# A nanobody against a Pseudoalteromonas antitoxin

Target, an MbcA/ParS/Xre antitoxin family protein from Pseudoalteromonas: MSDNVLDIAKLGQFCVKYFGNIENFNGWLDTPVLLFNGEPPRRYMNSIRGRELIKQAVNKLKYSHTA

Starting nanobody: QVQLVESGGGLVQPGGSLRLSCAASGSISSISLMGWYRQAPGKQRELVAHIDSYGDTNYADSVKGRFTISRDNAKNTVYLQMNSLKPEDTAVYYCNEEALYYDEDSGRLRSERSSWGQGTQVTVSS

Co-folded model of the target and the binder:
């Protein structure tokens, strides 16, 4: 349909690996997080820059388990 | 629907290697998360490895450094190379394709389909 929908799905396949399943990722999208000034990441999904910020945030979660 | 068939399982000694194959009947979706899972008797099915359409991978901690997931688009096949096998790797190994899409009405990522193979037995025993 729109290129936006496909780009969100591509972001999704990247992110879901780090949340274990689709439901965990969808839940995280609705959870206020400090990296987004206390807003849910879902508010950032519909723009190119917002999706970049989501990918950056997920990458930071990967590294938060490193000592 | 995609049909997935696993092969390459068998009996191997500790420290040995096996390569599992997952052949798909049709094209693996370009927006799909491919994975290997395993289930030992009396235990829950657990994730072993994922590979996405960009080739990015993720592994369970228990297999990191020993197992490698890969894909061959020309053969429509996903592989799991298992090295340094241990008795605790004994399980039935299942291949999975999760074809993903974004549902604008709900604002949620969803699975268009989730396809599983019938599994292949891996037994690591001396």
């Amino acid at each position: 349909m729109s290129d936006n929908v496909l780009d969100i799905a591509k972001l999704g396949q990247f992110c879901v690996k780090y949340f274990g399943n689709i439901e965990n990722f969808n839940g995280w999208l609705d959870t206020p997080v400090l990296l987004f000034n206390g807003e849910p990441p879902r508010r950032y999904m519909n723009s190119i820059r917002g999706r970049e910020l989501i990918k950056q945030a997920v990458n930071k979660l990967k590294y938060s388990h490193t000592a | 629907q995609v049909q997935l068939v696993e092969s390459g399982g068998g009996l191997v000694q500790p420290g040995g290697s096996l390569r599992l194959s997952c052949a798909a009947s049709g094209s693996i979706s370009s927006i799909s998360l491919m994975g290997w899972y395993r289930q030992a008797p009396g235990k829950q099915r657990e994730l072993v490895a994922h590979i996405d359409s960009y080739g990015d991978t993720n592994y369970a901690d228990s297999v990191k450094g020993r197992f490698t997931i890969s894909r061959d688009n020309a053969k429509n096949t996903v592989y799991l190379q298992m090295n340094s096998l241990k008795p605790e790797d004994t399980a039935v190994y299942y291949c999975n394709e999760e074809a993903l899409y974004y549902d604008e009405d709900s604002g949620r990522l969803r699975s268009e389909r989730s396809s599983w193979g019938q599994g292949t037995q891996v037994t690591v025993s001396s």

The site was a largely helical surface of the target. The binder's CDR1 and CDR2 loops lay mainly against target Lys10, Gln13 and Lys17, while CDR3 reached nonpolar Val5, Ile8, Ile22 and Phe25, along with Asn26 and Arg42. All structures and effects here were predicted by a model, and real binding may differ.

Every mutation was in the binder, numbered sequentially rather than by an antibody scheme. Each mutant was built on and compared with the baseline, the best design up to that point.

## 1. p.Asn58Gly/p.Tyr102Thr/p.Gly107Ala

Computed binding went down sharply. In the starting binder, Asn58 had rested against target Lys17, Tyr102 had covered target Val5 and Ile8, and the Gly107 backbone had hydrogen-bonded to target Arg42. The mutant could not be placed reliably, so its contacts were unknown. Shortening two contacting side chains may have removed useful packing.

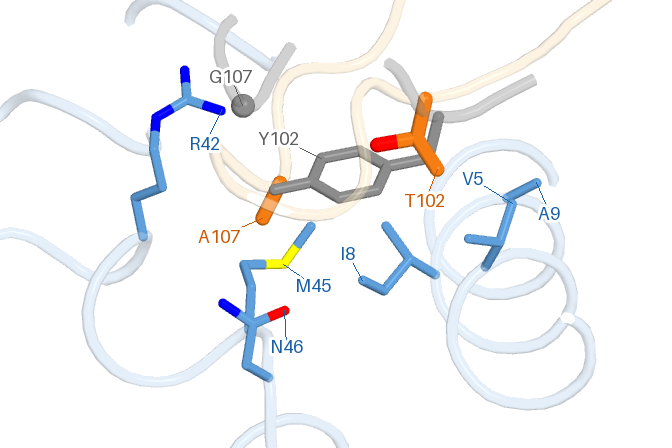
Mutations p.Tyr102Thr/p.Gly107Ala near target Val5, Ile8 and Arg42, with old side chains gray, new ones orange and target residues blue. Dashes in these pictures mark polar contacts in a single prediction; the discussion ignores those that don't recur across predictions.

## 2. p.Tyr102Leu

This single mutation lowered computed binding and left the pose uncertain. Leucine could in principle suit target Val5 and Ile8, but it is shorter than tyrosine and lacks the flat ring. The result suggested that this CDR3 position needed more than hydrophobic character.

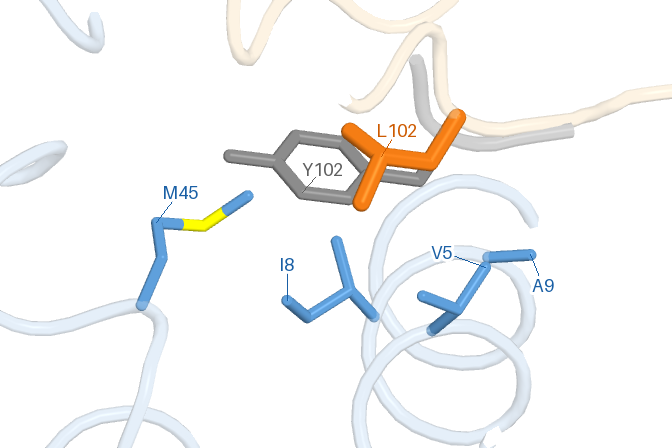
Mutation p.Tyr102Leu beside target Val5, Ile8, Ala9 and Met45.

## 3. p.Leu109Arg

Computed binding fell steeply, and no dependable pose emerged. Binder Leu109 had nestled against target Gly12, Ile22 and Phe25, with its backbone hydrogen-bonded to Asn26. Arginine probably brought a charge into a nonpolar patch that could not compensate for the loss of surrounding water.

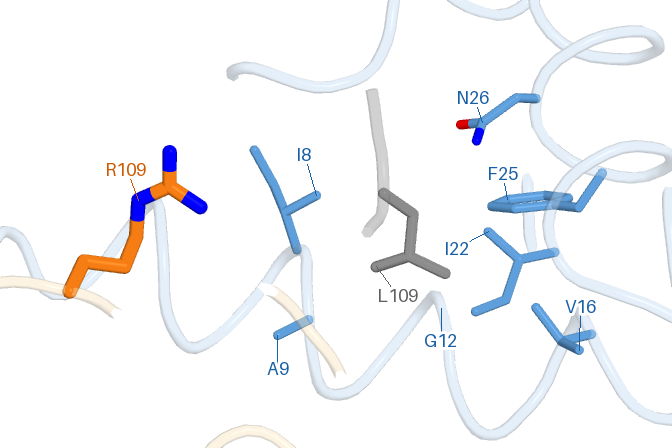
Mutation p.Leu109Arg laid onto the earlier design's pose, near target Gly12, Ile22, Phe25 and Asn26.

## 4. p.Ser32Thr/p.Gly107Gln/p.Leu109Ile

Computed binding held about level, and the baseline stayed. Binder Ile109 kept leucine's contacts and added target Ile8. Binder Gln107 preserved the hydrogen bond to target Arg42, which used the backbone and evidently did not require glycine. In CDR1, Thr32 only grazed target Gln13, as serine had.

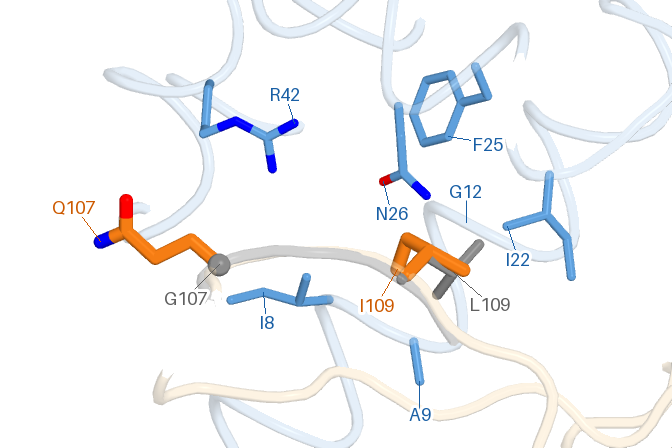
Mutations p.Leu109Ile/p.Gly107Gln with target Ile8, Ile22, Phe25 and Arg42.

## 5. p.Glu98Pro/p.Ala99Pro/p.Leu100Ile

Here computed binding went down, and the pose was too uncertain to read. Of the original CDR3 residues, Leu100 had packed against target Gln13 and Ile22, Glu98 had only brushed Ile22, and Ala99 had made no lasting contact. Two consecutive prolines restrict a backbone severely and may have distorted the loop.

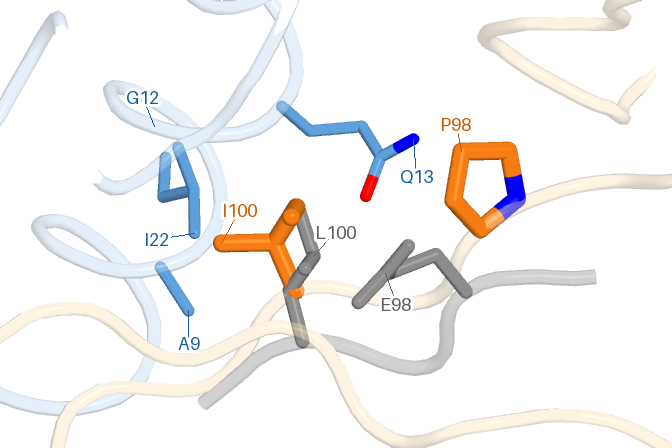
Mutations p.Leu100Ile/p.Glu98Pro near target Gly12, Gln13 and Ile22.

## 6. p.Leu100Ser/p.Tyr102Arg/p.Glu104Gln

A large drop in computed binding followed, again without a trustworthy pose. Binder Leu100 and Tyr102 had covered a patch including target Val5, Ile8 and Ile22, and Glu104 had also touched Val5. A small polar serine and a charged arginine were probably poor partners for that surface, although their effects could not be separated.

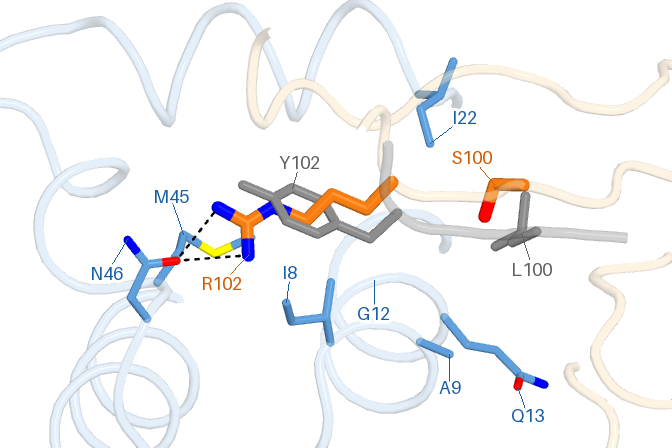
Mutations p.Tyr102Arg/p.Leu100Ser near target Ile8, Gln13 and Ile22.

## 7. p.Asn58Asp/p.Glu104Asp

Computed binding declined. Binder Asp104 still met target Val5, but Asp58 formed no salt bridge with target Lys17 and largely lost asparagine's contact with it. Binder Leu33 and His50 also left that lysine, and new contacts with target Gln13 apparently did not compensate. Placing an acid near a lysine did not guarantee pairing.

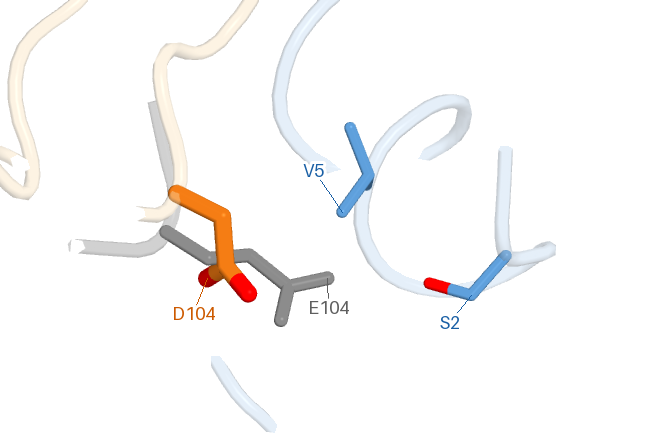
Mutation p.Glu104Asp beside target Ser2 and Val5.

## 8. p.Leu100Ile

Computed binding went up, and this mutant became the baseline. Binder Ile100 retained target Gln13 and Ile22 and added Gly12. Glycine leaves a hollow on a helix, which isoleucine, branching closer to its backbone, may have filled better.

Elsewhere in CDR3, Leu109 reached target Ile8, Ser111 met target Ile22, and Arg108 formed a salt bridge with target Glu23. In CDR2, Asp56 lost target Phe14.

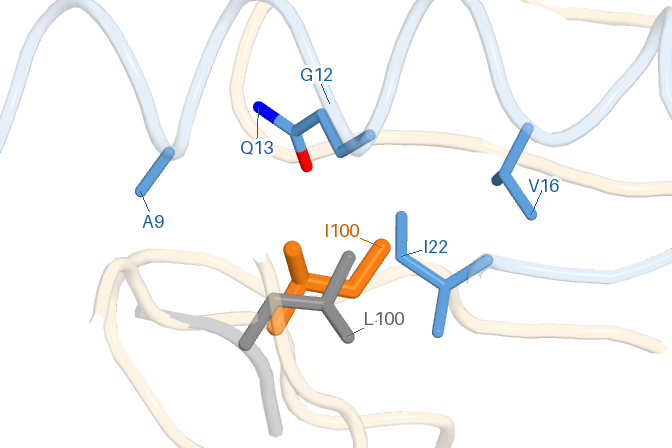
Mutation p.Leu100Ile against target Gly12, Gln13, Val16 and Ile22.

## 9. p.Ala99Pro

Computed binding was essentially unchanged, so the mutation was not kept. Neither residue made steady contact with the target, though binder Asp56 regained target Phe14. With both this proline and Ile100 tolerated, p.Glu98Pro, alone or beside the second proline, became the likeliest cause of the drop in mutant 5.

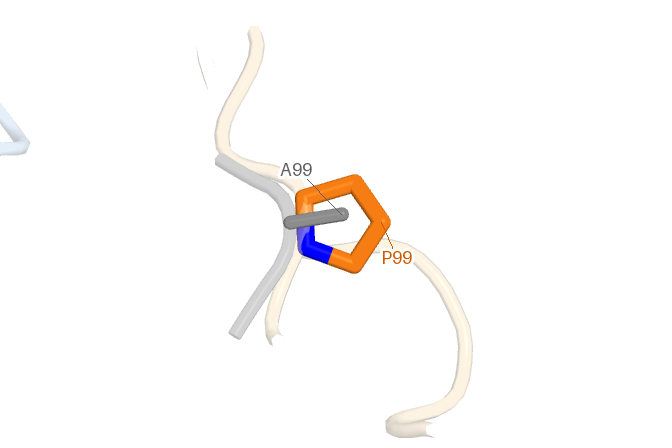
Mutation p.Ala99Pro, with no target residue close enough to be drawn.

## 10. p.His50Glu/p.Ser53Gln/p.Glu104Thr

This combination brought computed binding down. Binder Ser53 had hydrogen-bonded to target Gln13 through both backbone and side chain, whereas the longer Gln53 merely leaned on it. Binder Glu50 lost histidine's contact with target Lys17, and Thr104 scarcely reached target Val5. A new salt bridge from binder Asp56 to target Lys17 seemed insufficient to offset these losses.

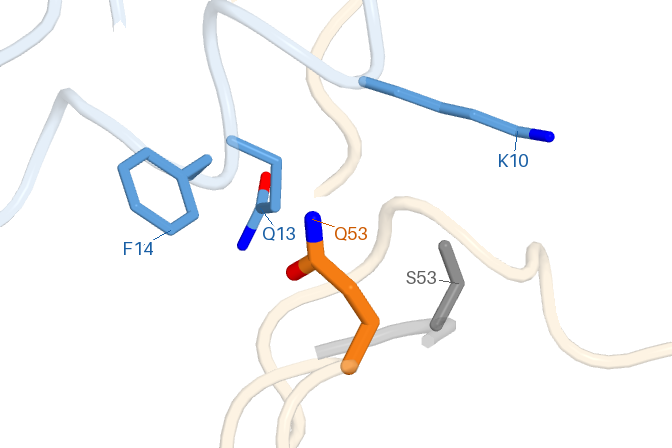
Mutation p.Ser53Gln near target Lys10, Gln13 and Phe14.

## 11. p.Asp56Asn/p.Ile100Pro/p.Arg110Lys

Computed binding went down. Binder Pro100 stayed against target Gly12 and Gln13 but no longer reached Ile22, a plausible cost of its compact ring. Positions 56 and 110 remained at the fringe of the interface. Binder Leu33 and Tyr54 also lost target Lys17 and Lys10, respectively.

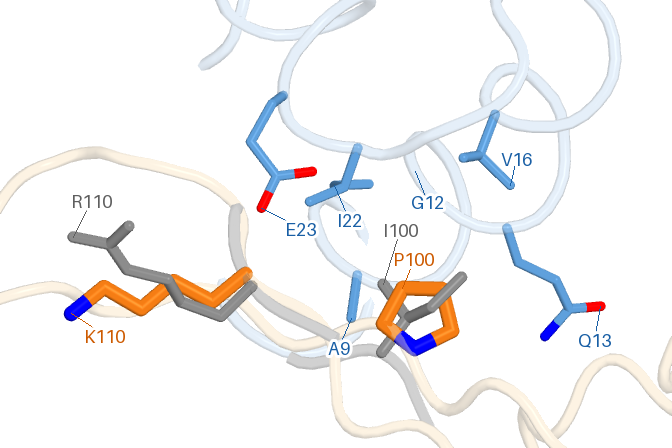
Mutations p.Ile100Pro/p.Arg110Lys with target Gly12, Gln13, Ile22 and Glu23.

## 12. p.Ile31Ser/p.Glu98Phe/p.Gly107Gln

The mutant had lower computed binding. In CDR1, Ser31 kept target Ala9 and Lys10 but lost Leu6, which the larger isoleucine had reached, and Leu33 shifted from target Lys17 to Gln13. Binder Phe98 found no steady partner, and Gln107 again kept its backbone bond to target Arg42. Reduced CDR1 packing was one possible cause.

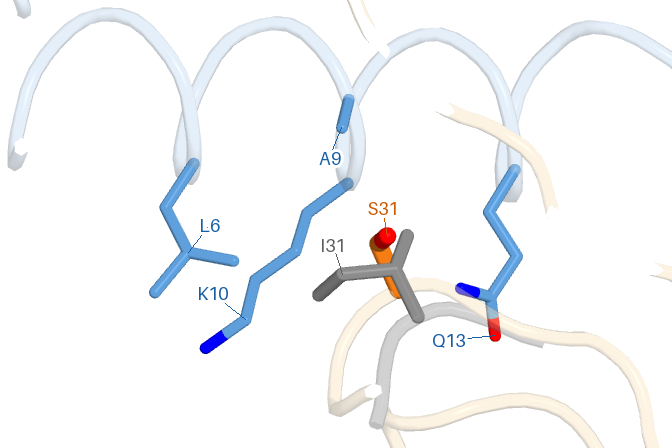
Mutation p.Ile31Ser beside target Leu6, Ala9 and Lys10.

## 13. p.Leu33Tyr/p.Ser111Arg

Computed binding went down by a wide margin. Binder Tyr33 lay against target Val16 instead of Lys17, and Arg111 made only glancing contact with target Ile22, where serine had fitted closely. Binder Ile100 also lost target Gly12 and Gln13, suggesting that one or both bulkier side chains had pushed it off the helix.

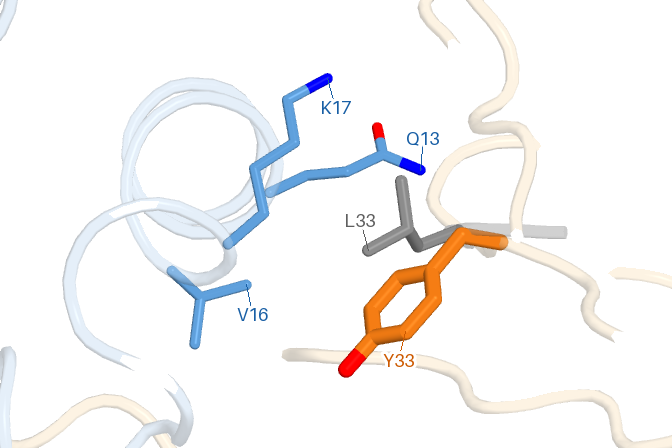
Mutation p.Leu33Tyr near target Gln13, Val16 and Lys17.

## 14. p.Ile31Leu/p.Ser32Ile/p.Leu109Gln

These mutations reduced computed binding. CDR1 loosened: Leu31 only skimmed the target, and Ile32 lacked the backbone hydrogen bond to target Gln13 that Ser32 made in the baseline. In CDR3, Gln109 kept target Ile22, Phe25 and the backbone bond to Asn26, but lost Ile8 and Gly12. Its polar amide probably suited the patch poorly, although CDR1 could also have explained the decline.

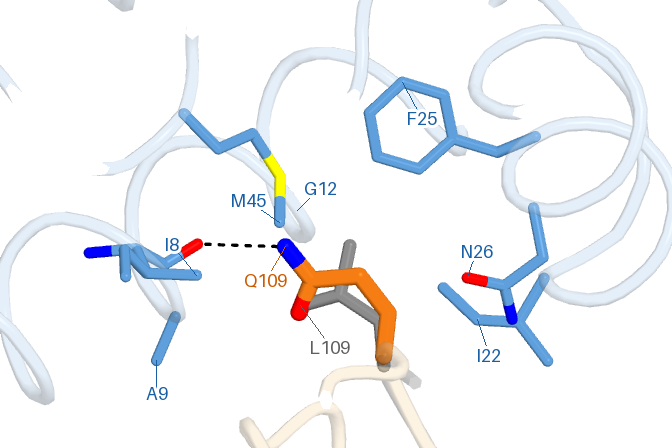
Mutation p.Leu109Gln among target Ile8, Gly12, Ile22 and Phe25.

## 15. p.Ser32Asn/p.Asp52Tyr/p.Arg108Phe

Computed binding dropped. Binder Tyr52 touched target Gln13 and Lys17 but could not reproduce aspartate's salt bridge, although Asp56 picked one up with that lysine. Binder Phe108 removed a like-charge approach to target Arg42 while giving up salt bridges to Glu23 and Asp30. Binder Asn32 kept its backbone bond to target Gln13. The lost charge pairs may have outweighed the gains.

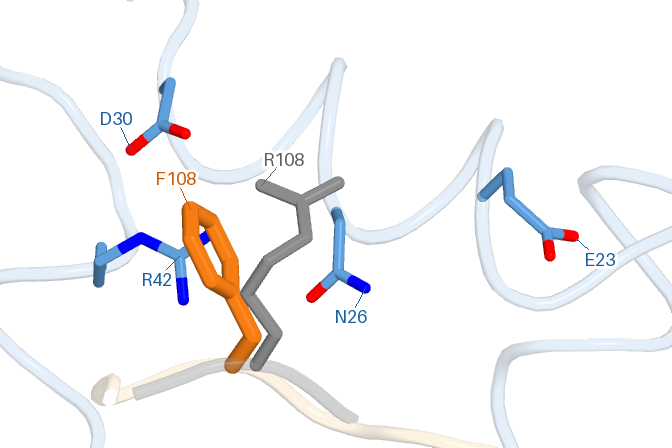
Mutation p.Arg108Phe with target Glu23, Asn26, Asp30 and Arg42.

## 16. p.Tyr54Asp/p.Leu109Phe

Computed binding rose, making this mutant the baseline. Binder Asp54 formed a salt bridge with target Lys10, which tyrosine had only packed against. Binder Phe109 kept all of leucine's contacts and extended to target Leu29 and Met45, apparently filling more of the nonpolar patch.

CDR2 also gained hydrogen bonds, from Asn58 to the backbone of target Lys17 and from the Thr57 backbone to target Lys62. CDR3 lost target Val5 and the salt bridge to Asp30. Both mutations made chemical sense, but neither was tested alone.

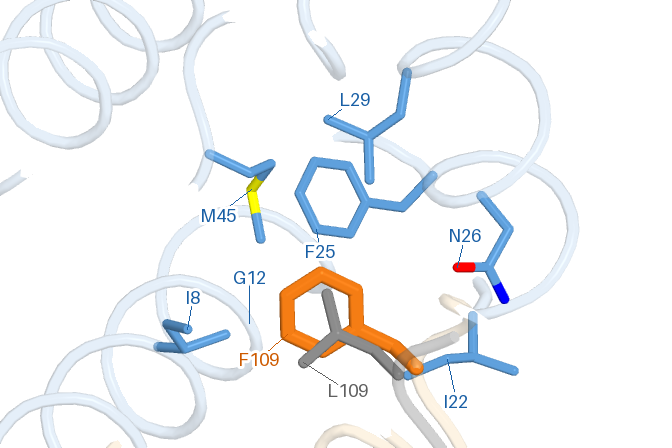
Mutation p.Leu109Phe among target Ile8, Phe25, Leu29 and Met45.

## 17. p.Thr57Tyr

Computed binding hardly moved, and the baseline was retained. Binder Tyr57 lost the backbone bond to target Lys62 and only brushed Lys17 and Tyr18. New packing of binder Leu33 on target Val16, and of Asn58 on target Tyr18, may have balanced that loss.

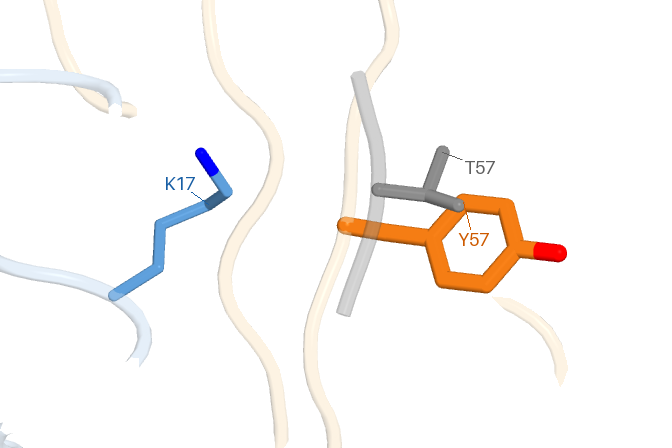
Mutation p.Thr57Tyr beside target Lys17.

## 18. p.Thr57Tyr/p.Ala99Pro/p.Arg110Lys

Computed binding went up, and all three mutations were kept. Their own contacts did not explain the gain: binder Tyr57 grazed target Lys17, Lys110 grazed target Ile22, and Pro99 had no steady partner. The first two mutations had each been neutral alone, and the third was never isolated.

An indirect effect on loop shape was possible. Binder Leu33 gained target Val16, Asp52 packed against target Lys17, and Arg108 recovered its salt bridge with target Asp30, while Ile31 lost a backbone bond to target Gln13 and Asp56 left target Phe14.

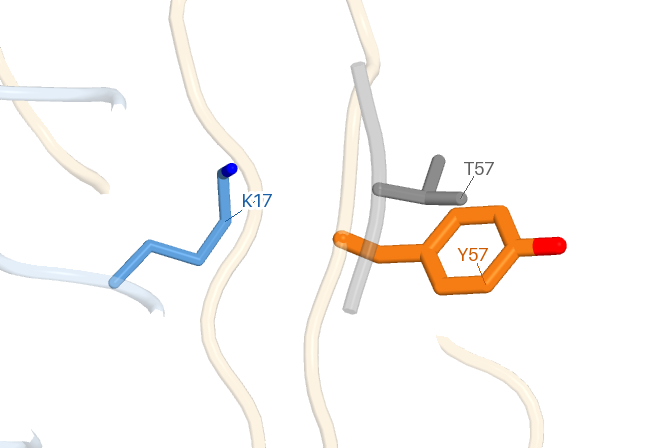
Mutation p.Thr57Tyr in the triple mutant, beside target Lys17.

## The final design and what the target favored

Mutant 18 was the best overall, carrying p.Tyr54Asp/p.Thr57Tyr/p.Ala99Pro/p.Leu100Ile/p.Leu109Phe/p.Arg110Lys. Its computed binding was far above that of the starting nanobody, though its interface was predicted with only moderate confidence.

Final nanobody: QVQLVESGGGLVQPGGSLRLSCAASGSISSISLMGWYRQAPGKQRELVAHIDSDGDYNYADSVKGRFTISRDNAKNTVYLQMNSLKPEDTAVYYCNEEPIYYDEDSGRFKSERSSWGQGTQVTVSS

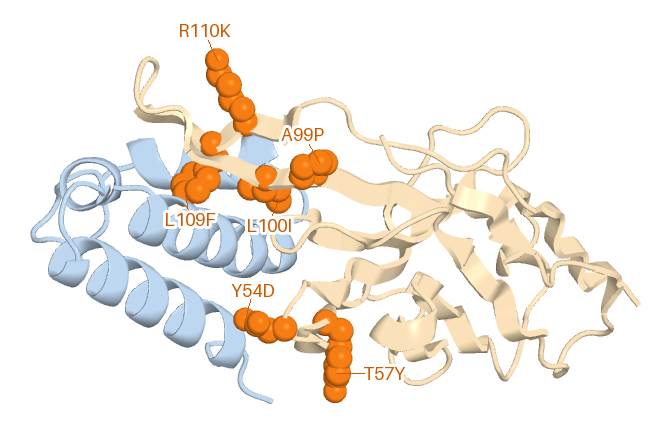
The whole final complex, with the target pale blue, the binder pale orange and side chains that differ from the start as orange spheres.

On the target's nonpolar patch, the predictions favored well-fitted hydrophobic side chains from CDR3. Binder position 100 did best with isoleucine against target Gly12, Val16 and Ile22, and position 102 with tyrosine against Ile8 and Met45. Position 109 accepted leucine or isoleucine, while the best design used phenylalanine to span target Ile8, Phe25, Leu29 and Met45.

Around that patch, they favored binder Asp52 and Asp54 opposite target Lys17 and Lys10, a small hydrogen-bonding Ser53 at target Gln13, and Arg108 opposite target Asp30. Binder Ile31 packed on target Ala9, and Leu33, His50 and Asn58 surrounded target Lys17. Backbone bonds from binder positions 107 and 109 held target Arg42 and Asn26.

The clearest things to avoid were a charge at binder position 109 and leucine in place of Tyr102. With less certainty, since the mutations came in groups, the predictions also disfavored polar residues at 100 and 109, consecutive prolines at 98 and 99, bulky replacements at 33 and 111, and changes that pulled Leu33 away from target Lys17.